The target is an anti-sigma factor antagonist from the FCB group.

Target sequence: MRIDIKWQREGDIAIAALLGRIDSSNSNHLLTMLEEGIEPSDRALLLDFEKVSFISSAGLRVCLILAKKLSGEGKAFEICSLSDLNREVVAVSGFDELIPVRDATEDALSSLQSS

Starting minibinder sequence: MTLLEKEIALAEKFLKTLGDKKILKKFKKDKKPEIYAQDGPFIVVTFRYPNDDDPKGGSIVLIFIFNYKDGILTLDYVTLIKSPDDGKWWDVNN

This is the structural model for those sequences.
């Protein structure tokens, strides 16, 4: 299954709108695309899951690796727009205790702009 | 040994090197994962314990990420979360 990224920016906040499903067949490719799309001038990365139908443990791994990498670069990292199903997966994994999870893009942008 | 038993052994070995006696004690008393999820070679195993020092009644969360490929199991990443702003992580192979 395919996963695509549509990039946007609000100032120095990069927004990666993910499209498709995330699993072990595509997770390393997704990680590469995200790493290549982040620019040195970006202060923060926001992952938008509105169009993500499914996330597996491979996808959770991608988010954890990104969280570690961005923290090491002094960059903020948040996610938003999880479906009820994907939110349950994220919450049960304890992931939402590490990475801010927002309901919508505006909520995440508000948080990232006030930091 | 089952794969889970191998994973728990690697997790315990890592925790012994960490120097946090409280979390090691909690892990030794309750080795039941909250989550076990595998997709291809990538395995996420989490453990959740009460944080006795958190007046809000929060949790301590341990997240272990393993790679299991071609019969070889490695522990690649560990995350320890004691509060939303107090997350620590390690790249075990680096």
């Amino acid at each position: 299954m395919r996963i695509d990224i549509k990039w946007q920016r609000e100032g120095d906040i990069a927004i990666a709108a993910l499209l498709g499903r995330i699993d072990s067949s595509n997770s390393n490719h997704l990680l590469t695309m995200l790493e290549e799309g982040i620019e040195p001038s970006d202060r923060a990365l926001l992952l938008d899951f509105e169009k993500v139908s499914f996330i597996s443990s491979a996808g959770l791994r991608v988010c954890l690796i990104l969280a570690k990498k961005l923290s090491g670069e002094g960059k903020a990292f948040e996610i938003c727009s999880l479906s009820d199903l994907n939110r349950e997966v994220v919450a049960v994994s304890g992931f939402d205790e590490l990475i801010p999870v927002r309901d919508a893009t505006e909520d995440a942008l508000s948080s990232l702009q006030s930091s | 040994m089952t794969l889970l038993e191998k994973e728990i052994a690697l997790a315990e070995k890592f925790l012994k090197t960490l120097g946090d006696k409280k979390i090691l004690k909690k892990f030794k008393k309750d080795k039941k994962p909250e989550i076990y999820a595998q997709d291809g070679p990538f395995i996420v195993v989490t453990f959740r314990y009460p944080n006795d020092d958190d007046p809000k009644g929060g949790s301590i969360v341990l997240i272990f990420i393993f790679n299991y490929k071609d019969g070889i199991l490695t522990l690649d990443y560990v995350t320890l979360i004691k509060s939303p702003d107090d997350g620590k992580w390690w790249d075990v192979n680096n």

Every structure and outcome here comes from computer prediction, not from laboratory measurement.

## Variant 1: F to R at position 42

The binder's F42, on strand 2, rests against target S24, A58 and R61, and its backbone hydrogen-bonds to S57. With F changed to R, predicted binding is greatly diminished, so the starting design remains the incumbent, the best design so far.

The variant cannot be placed reliably on the target, leaving its contacts unknown. Arginine probably sacrifices the ring's packing while bringing a positive charge near target R61.

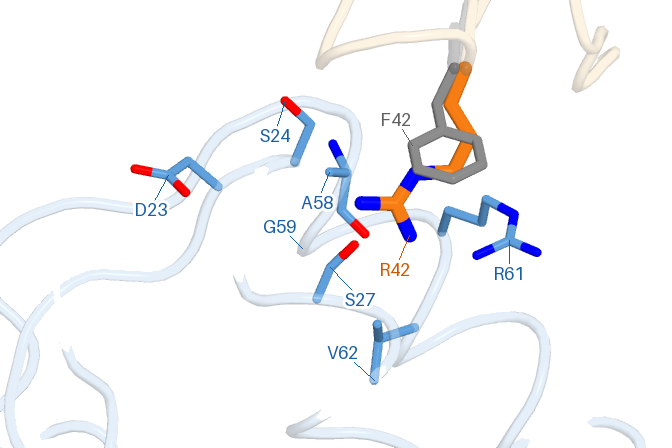
F to R at position 42, overlaid on the incumbent's pose, with the old side chain gray, the new one orange, and target residues including S24, A58 and R61 blue. These views use one predicted model apiece and draw its polar contacts as dashes; some don't hold up in repeat predictions, and the text doesn't count them.

## Variant 2: D to N at position 39

On binder strand 1, D39 touches target D23, S24 and S56. It hydrogen-bonds to both serines and the backbone of S24, while its own backbone bonds to target S57. When D becomes N, predicted affinity falls steeply.

No dependable binding arrangement emerges. Asparagine is similar in size and removes a like-charge pairing with target D23, so the loss suggests that aspartate's hydrogen bonds outweigh that repulsion. A carboxylate accepts such bonds more strongly than an amide does.

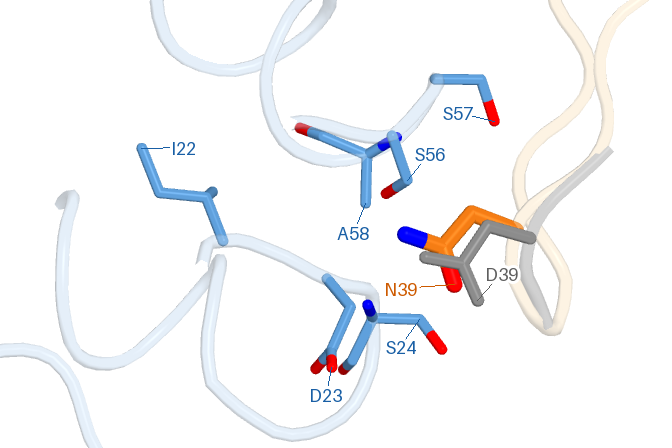
D to N at position 39, overlaid on the incumbent's pose beside target D23, S24, S56 and S57.

## Variant 3: F to D at position 42

This replacement puts a short, acidic side chain where the binder's ring meets target S24, A58 and R61. It leaves the predicted hold on the target far looser than the incumbent's.

The variant's position on the target is uncertain. Since both charges fare badly here, even with target R61 nearby to attract an acid, the likely requirement is a broad nonpolar surface.

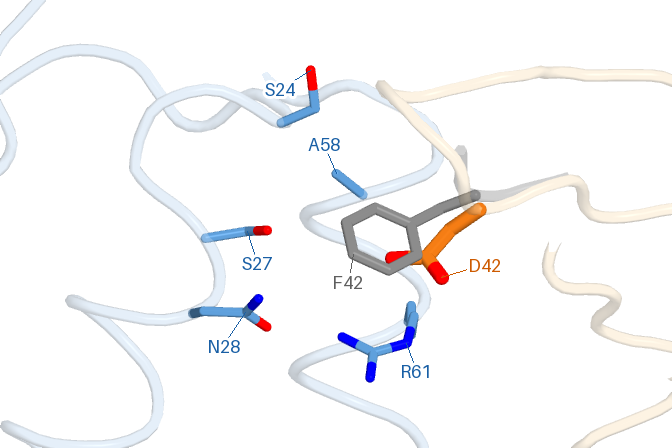
F to D at position 42, overlaid on the incumbent's pose near target S24, A58 and R61.

## Variant 4: D to Y at position 39

Tyrosine replaces the binder aspartate that hydrogen-bonds to target S24 and S56. The binder bearing Y39 is predicted to engage the target less tightly than the incumbent does.

The modelled complex is too uncertain to supply new contacts. A bulky ring with a distant hydroxyl presumably cannot reproduce the bonds of a compact carboxylate.

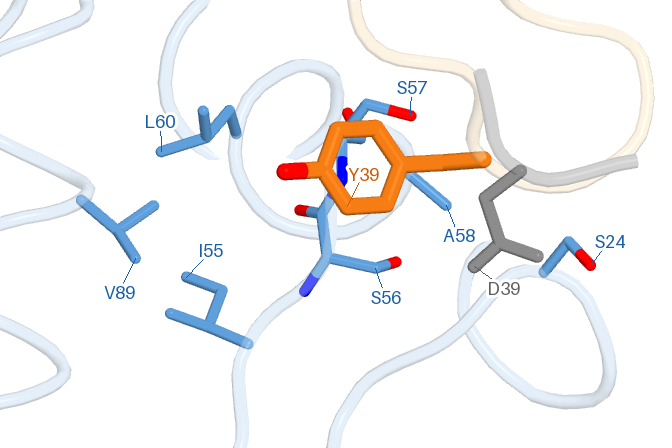
D to Y at position 39, overlaid on the incumbent's pose near target S24, S56 and S57.

## Variant 5: S to D at position 83

S83, on binder strand 4, only grazes target E97. Of the incumbent and the variant with D here, the better predicted binder is the incumbent.

The variant has no well-defined placement. Repulsion from the negative target E97 is a plausible cause, since charges can interact without close packing.

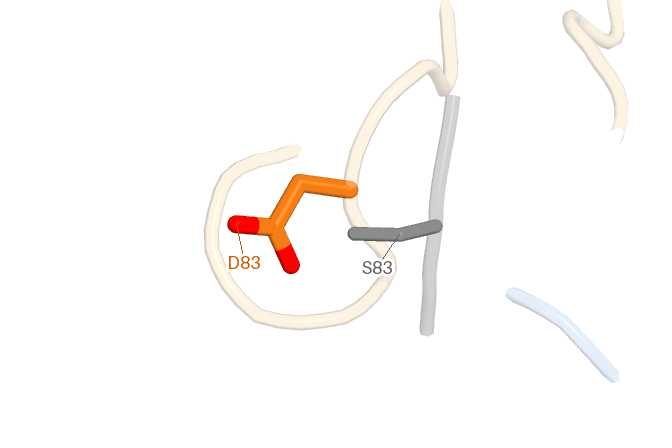
S to D at position 83, with no target residue near enough to be drawn.

## Variant 6: D to Q at position 91

D91, on binder strand 5, makes only glancing contact with target K68. With Q in its place, the computed verdict is that the replacement is inconsequential, and it is not kept.

Q91 brushes the same lysine just as lightly, which suggests that little depends on the charge at this position.

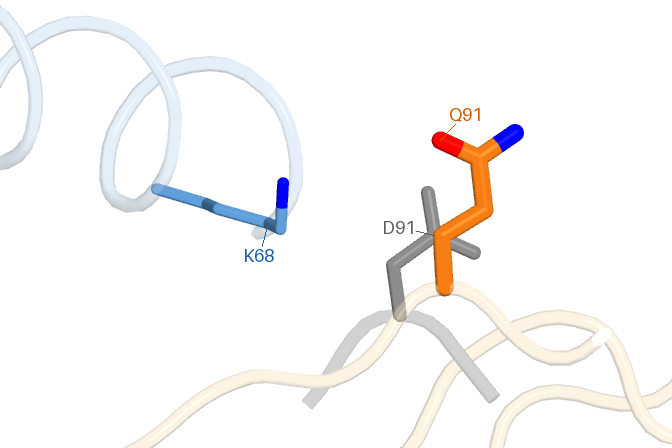
D to Q at position 91, beside target K68.

## Variant 7: Y to K at position 77

The binder's Y77, on strand 4, lies against I65 in a target helix. With Y changed to K, modelled binding is sharply diminished.

No trustworthy contacts can be read for K77. A slender, charged lysine probably covers isoleucine less well than a ring does, and nearby target R61 and K68 may repel it.

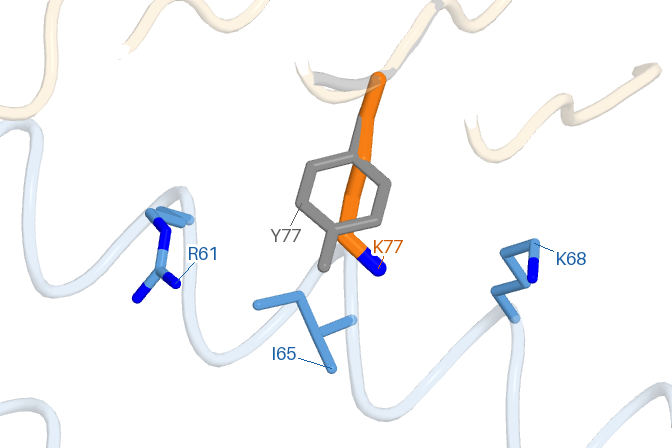
Y to K at position 77, overlaid on the incumbent's pose near target R61, I65 and K68.

## Variant 8: I to F at position 35

I35, on binder strand 1, contacts target V92. When I becomes F, predicted affinity rises greatly, and this variant becomes the incumbent.

F35 keeps that contact and also reaches target L60 and S93. Elsewhere, binder T46 gains a hydrogen bond to the backbone of target S93, binder Y77 meets target L64, and the charges of binder D39 and target D23 are no longer close. The larger ring likely fills nonpolar space that isoleucine leaves open, helping the neighboring strands settle.

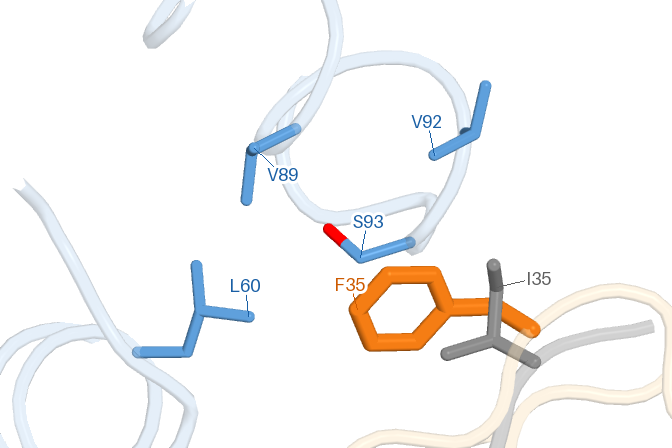
I to F at position 35, among target L60, V89, V92 and S93.

## Variant 9: D to Y at position 91

In the new incumbent, binder D91 forms a salt bridge with target K68. Replacing D with Y leaves the predicted hold about as it was, and D91 stays.

Y91 loses the bridge and only skims the lysine. The charge pair apparently contributes little, as is common when water competes for both partners.

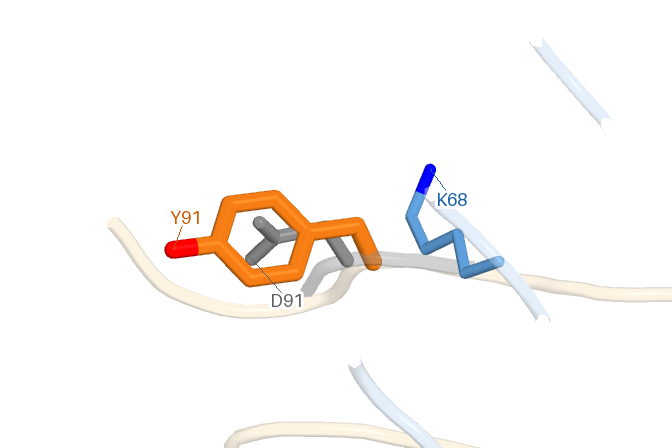
D to Y at position 91, beside target K68.

## Variant 10: D to G at position 85

D85 sits in a binder loop, in marginal contact with target E97. The binder bearing G here is predicted to engage the target more tightly than the incumbent does, so G85 is carried forward with F35.

The backbone of G85 hydrogen-bonds to that of target E97. Glycine's flexibility may allow this approach, and removing a negative charge near the glutamate may also help. This variant does not separate the two effects.

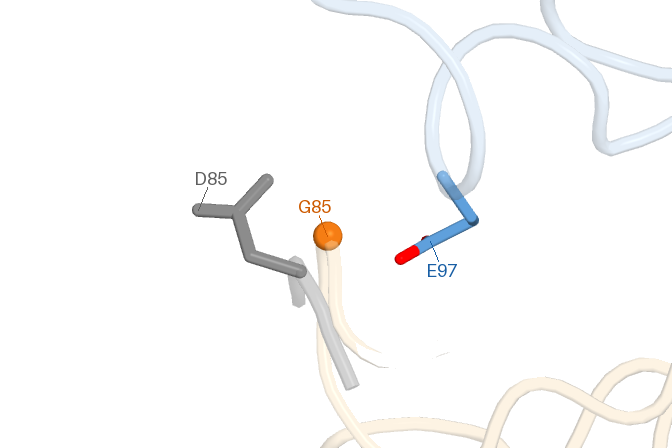
D to G at position 85, next to target E97.

## Variant 11: D to T at position 39

Binder D39 still touches target D23 and hydrogen-bonds to S24, S56 and, through its backbone, S57. Between the incumbent and the threonine variant, the prediction favors the incumbent.

T39 keeps those neighbors, adds contact with target A58 and makes further hydrogen bonds to S57, but loses those to S24 and S56. Together with the N and Y variants, this suggests that aspartate's particular bonds are hard to replace.

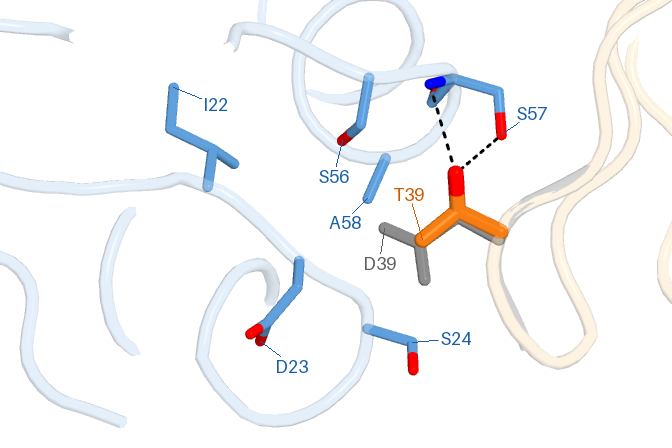
D to T at position 39, among target D23, S24, S56, S57 and A58.

## Variant 12: T to L at position 46

T46, on binder strand 2, sits against target S93 and hydrogen-bonds to its backbone. The computed verdict on replacing it with L is strongly detrimental.

The prediction settles on no reliable complex. Leucine has no hydroxyl to make the bond and may be too bulky for a spot so near the target's backbone.

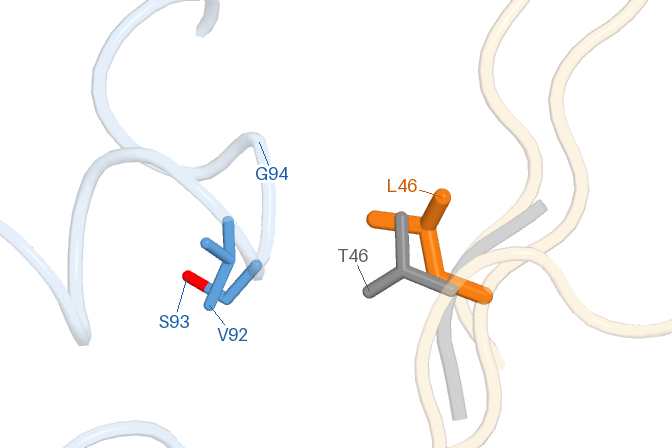
T to L at position 46, near target V92, S93 and G94.

## Variant 13: W to I at position 89

W89, on binder strand 5, covers target L64, A67, K68 and L98. With W changed to I, predicted binding is enhanced, and I89 joins F35 and G85 in the incumbent.

I89 touches the same residues. Binder T79 gains contact with target L98, while binder D91 loses its salt bridge to target K68. The smaller side chain may let this largely nonpolar patch fit more snugly, though the contacts at position 89 do not themselves explain the gain.

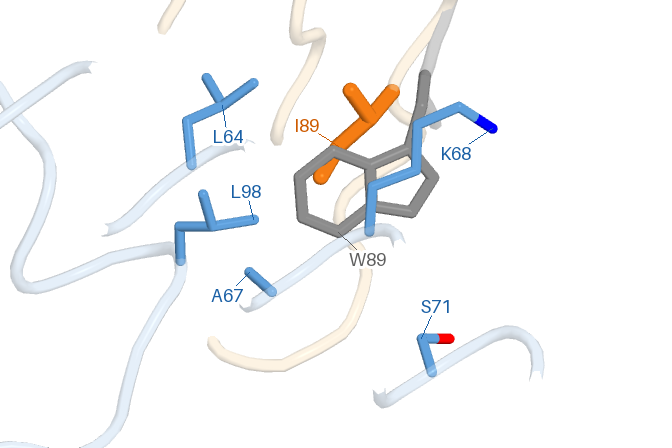
W to I at position 89, among target L64, A67, K68, S71 and L98.

## Variant 14: E to V at position 34

E34, on binder strand 1, scarcely reaches target V92. When E becomes V, predicted affinity holds steady, and the incumbent is retained.

V34 is just as peripheral. Adjacent side chains on a strand usually point in opposite directions, so with F35 facing the target, position 34 probably faces mostly away.

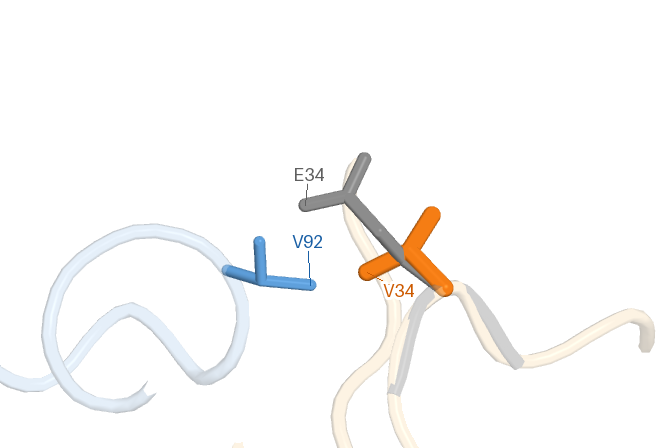
E to V at position 34, near target V92.

## Variant 15: I to V at position 89

The binder's I89 nestles against target L64, A67, K68 and L98. Shortening it to V leaves the modelled hold essentially unchanged, and I89 stays.

The valine loses target A67 but keeps the other contacts. A compact, branched nonpolar side chain seems sufficient here, with little riding on isoleucine's extra carbon.

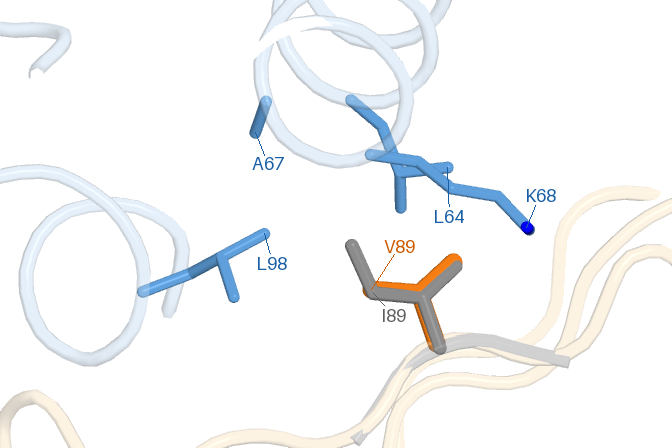
I to V at position 89, among target L64, A67, K68 and L98.

## Variant 16: P to A at position 84

P84, in the binder loop beside G85, lightly brushes target E97. The binder bearing A here is expected to engage the target about as tightly as the incumbent does, and the replacement is not adopted.

A84 remains at the fringe, and binder V61 loses its contact with target E97. Neither that contact nor proline's rigidity appears essential.

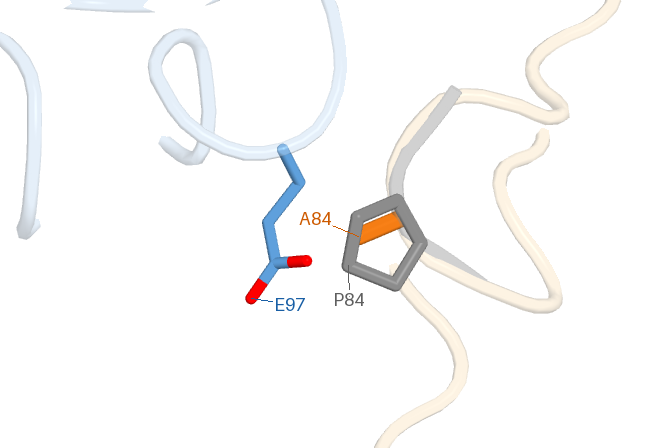
P to A at position 84, near target E97.

## Variant 17: P to E at position 41

P41, in a binder loop, has only slight contact with target S24. Of the incumbent and the glutamate variant, neither is clearly the better predicted binder, so P41 remains.

E41 makes no consistent contact with the target. It probably points into solvent, where its charge costs little.

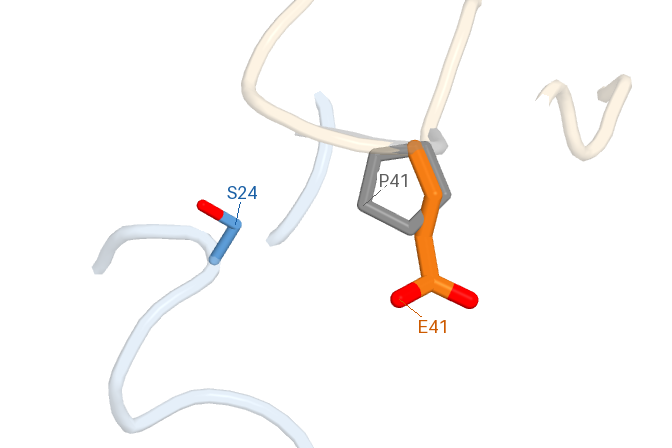
P to E at position 41, near target S24.

## The final design and what the target favors

The best design overall carries I to F at position 35, D to G at position 85 and W to I at position 89. It is predicted to bind far better than the start, and its interface is modelled with confidence.

Final sequence: MTLLEKEIALAEKFLKTLGDKKILKKFKKDKKPEFYAQDGPFIVVTFRYPNDDDPKGGSIVLIFIFNYKDGILTLDYVTLIKSPGDGKIWDVNN

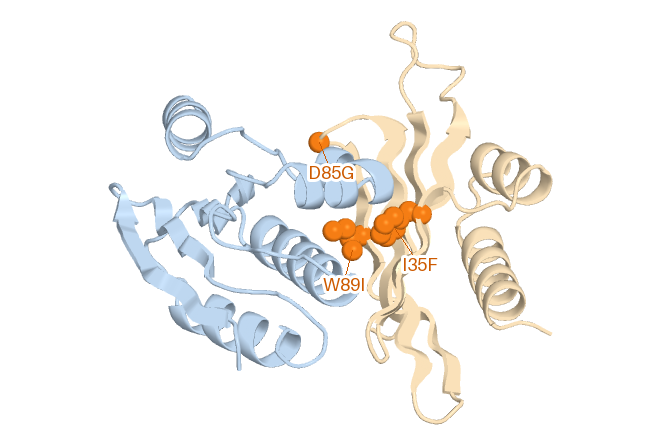
The final complex, with the target pale blue, the binder pale orange and the side chains that differ from the start as orange spheres.

The predictions favor a binder that covers the target's helices with nonpolar side chains of suitable size. Aromatic rings suit binder position 35 against target L60, V92 and S93, position 42 against S24, A58 and R61, and position 77 against L64 and I65. At binder position 89, facing target L64, K68 and L98, isoleucine is preferred to tryptophan, and valine does about as well as isoleucine.

They also favor precise polar contacts: binder D39 bonding to target S24 and S56, binder T46 to the backbone of target S93, and binder G85 to the backbone of target E97. Binder R48 forms a salt bridge with target E97, and binder I63, I65, T79 and I81 add packing, though no variant tests these residues.

Binder positions 34, 41, 84 and 91 tolerate the replacements tried. The predictions argue against either charge at 42, lysine at 77, leucine at 46, aspartate at 83 or 85 near target E97, and exchanging D39 for N, Y or T.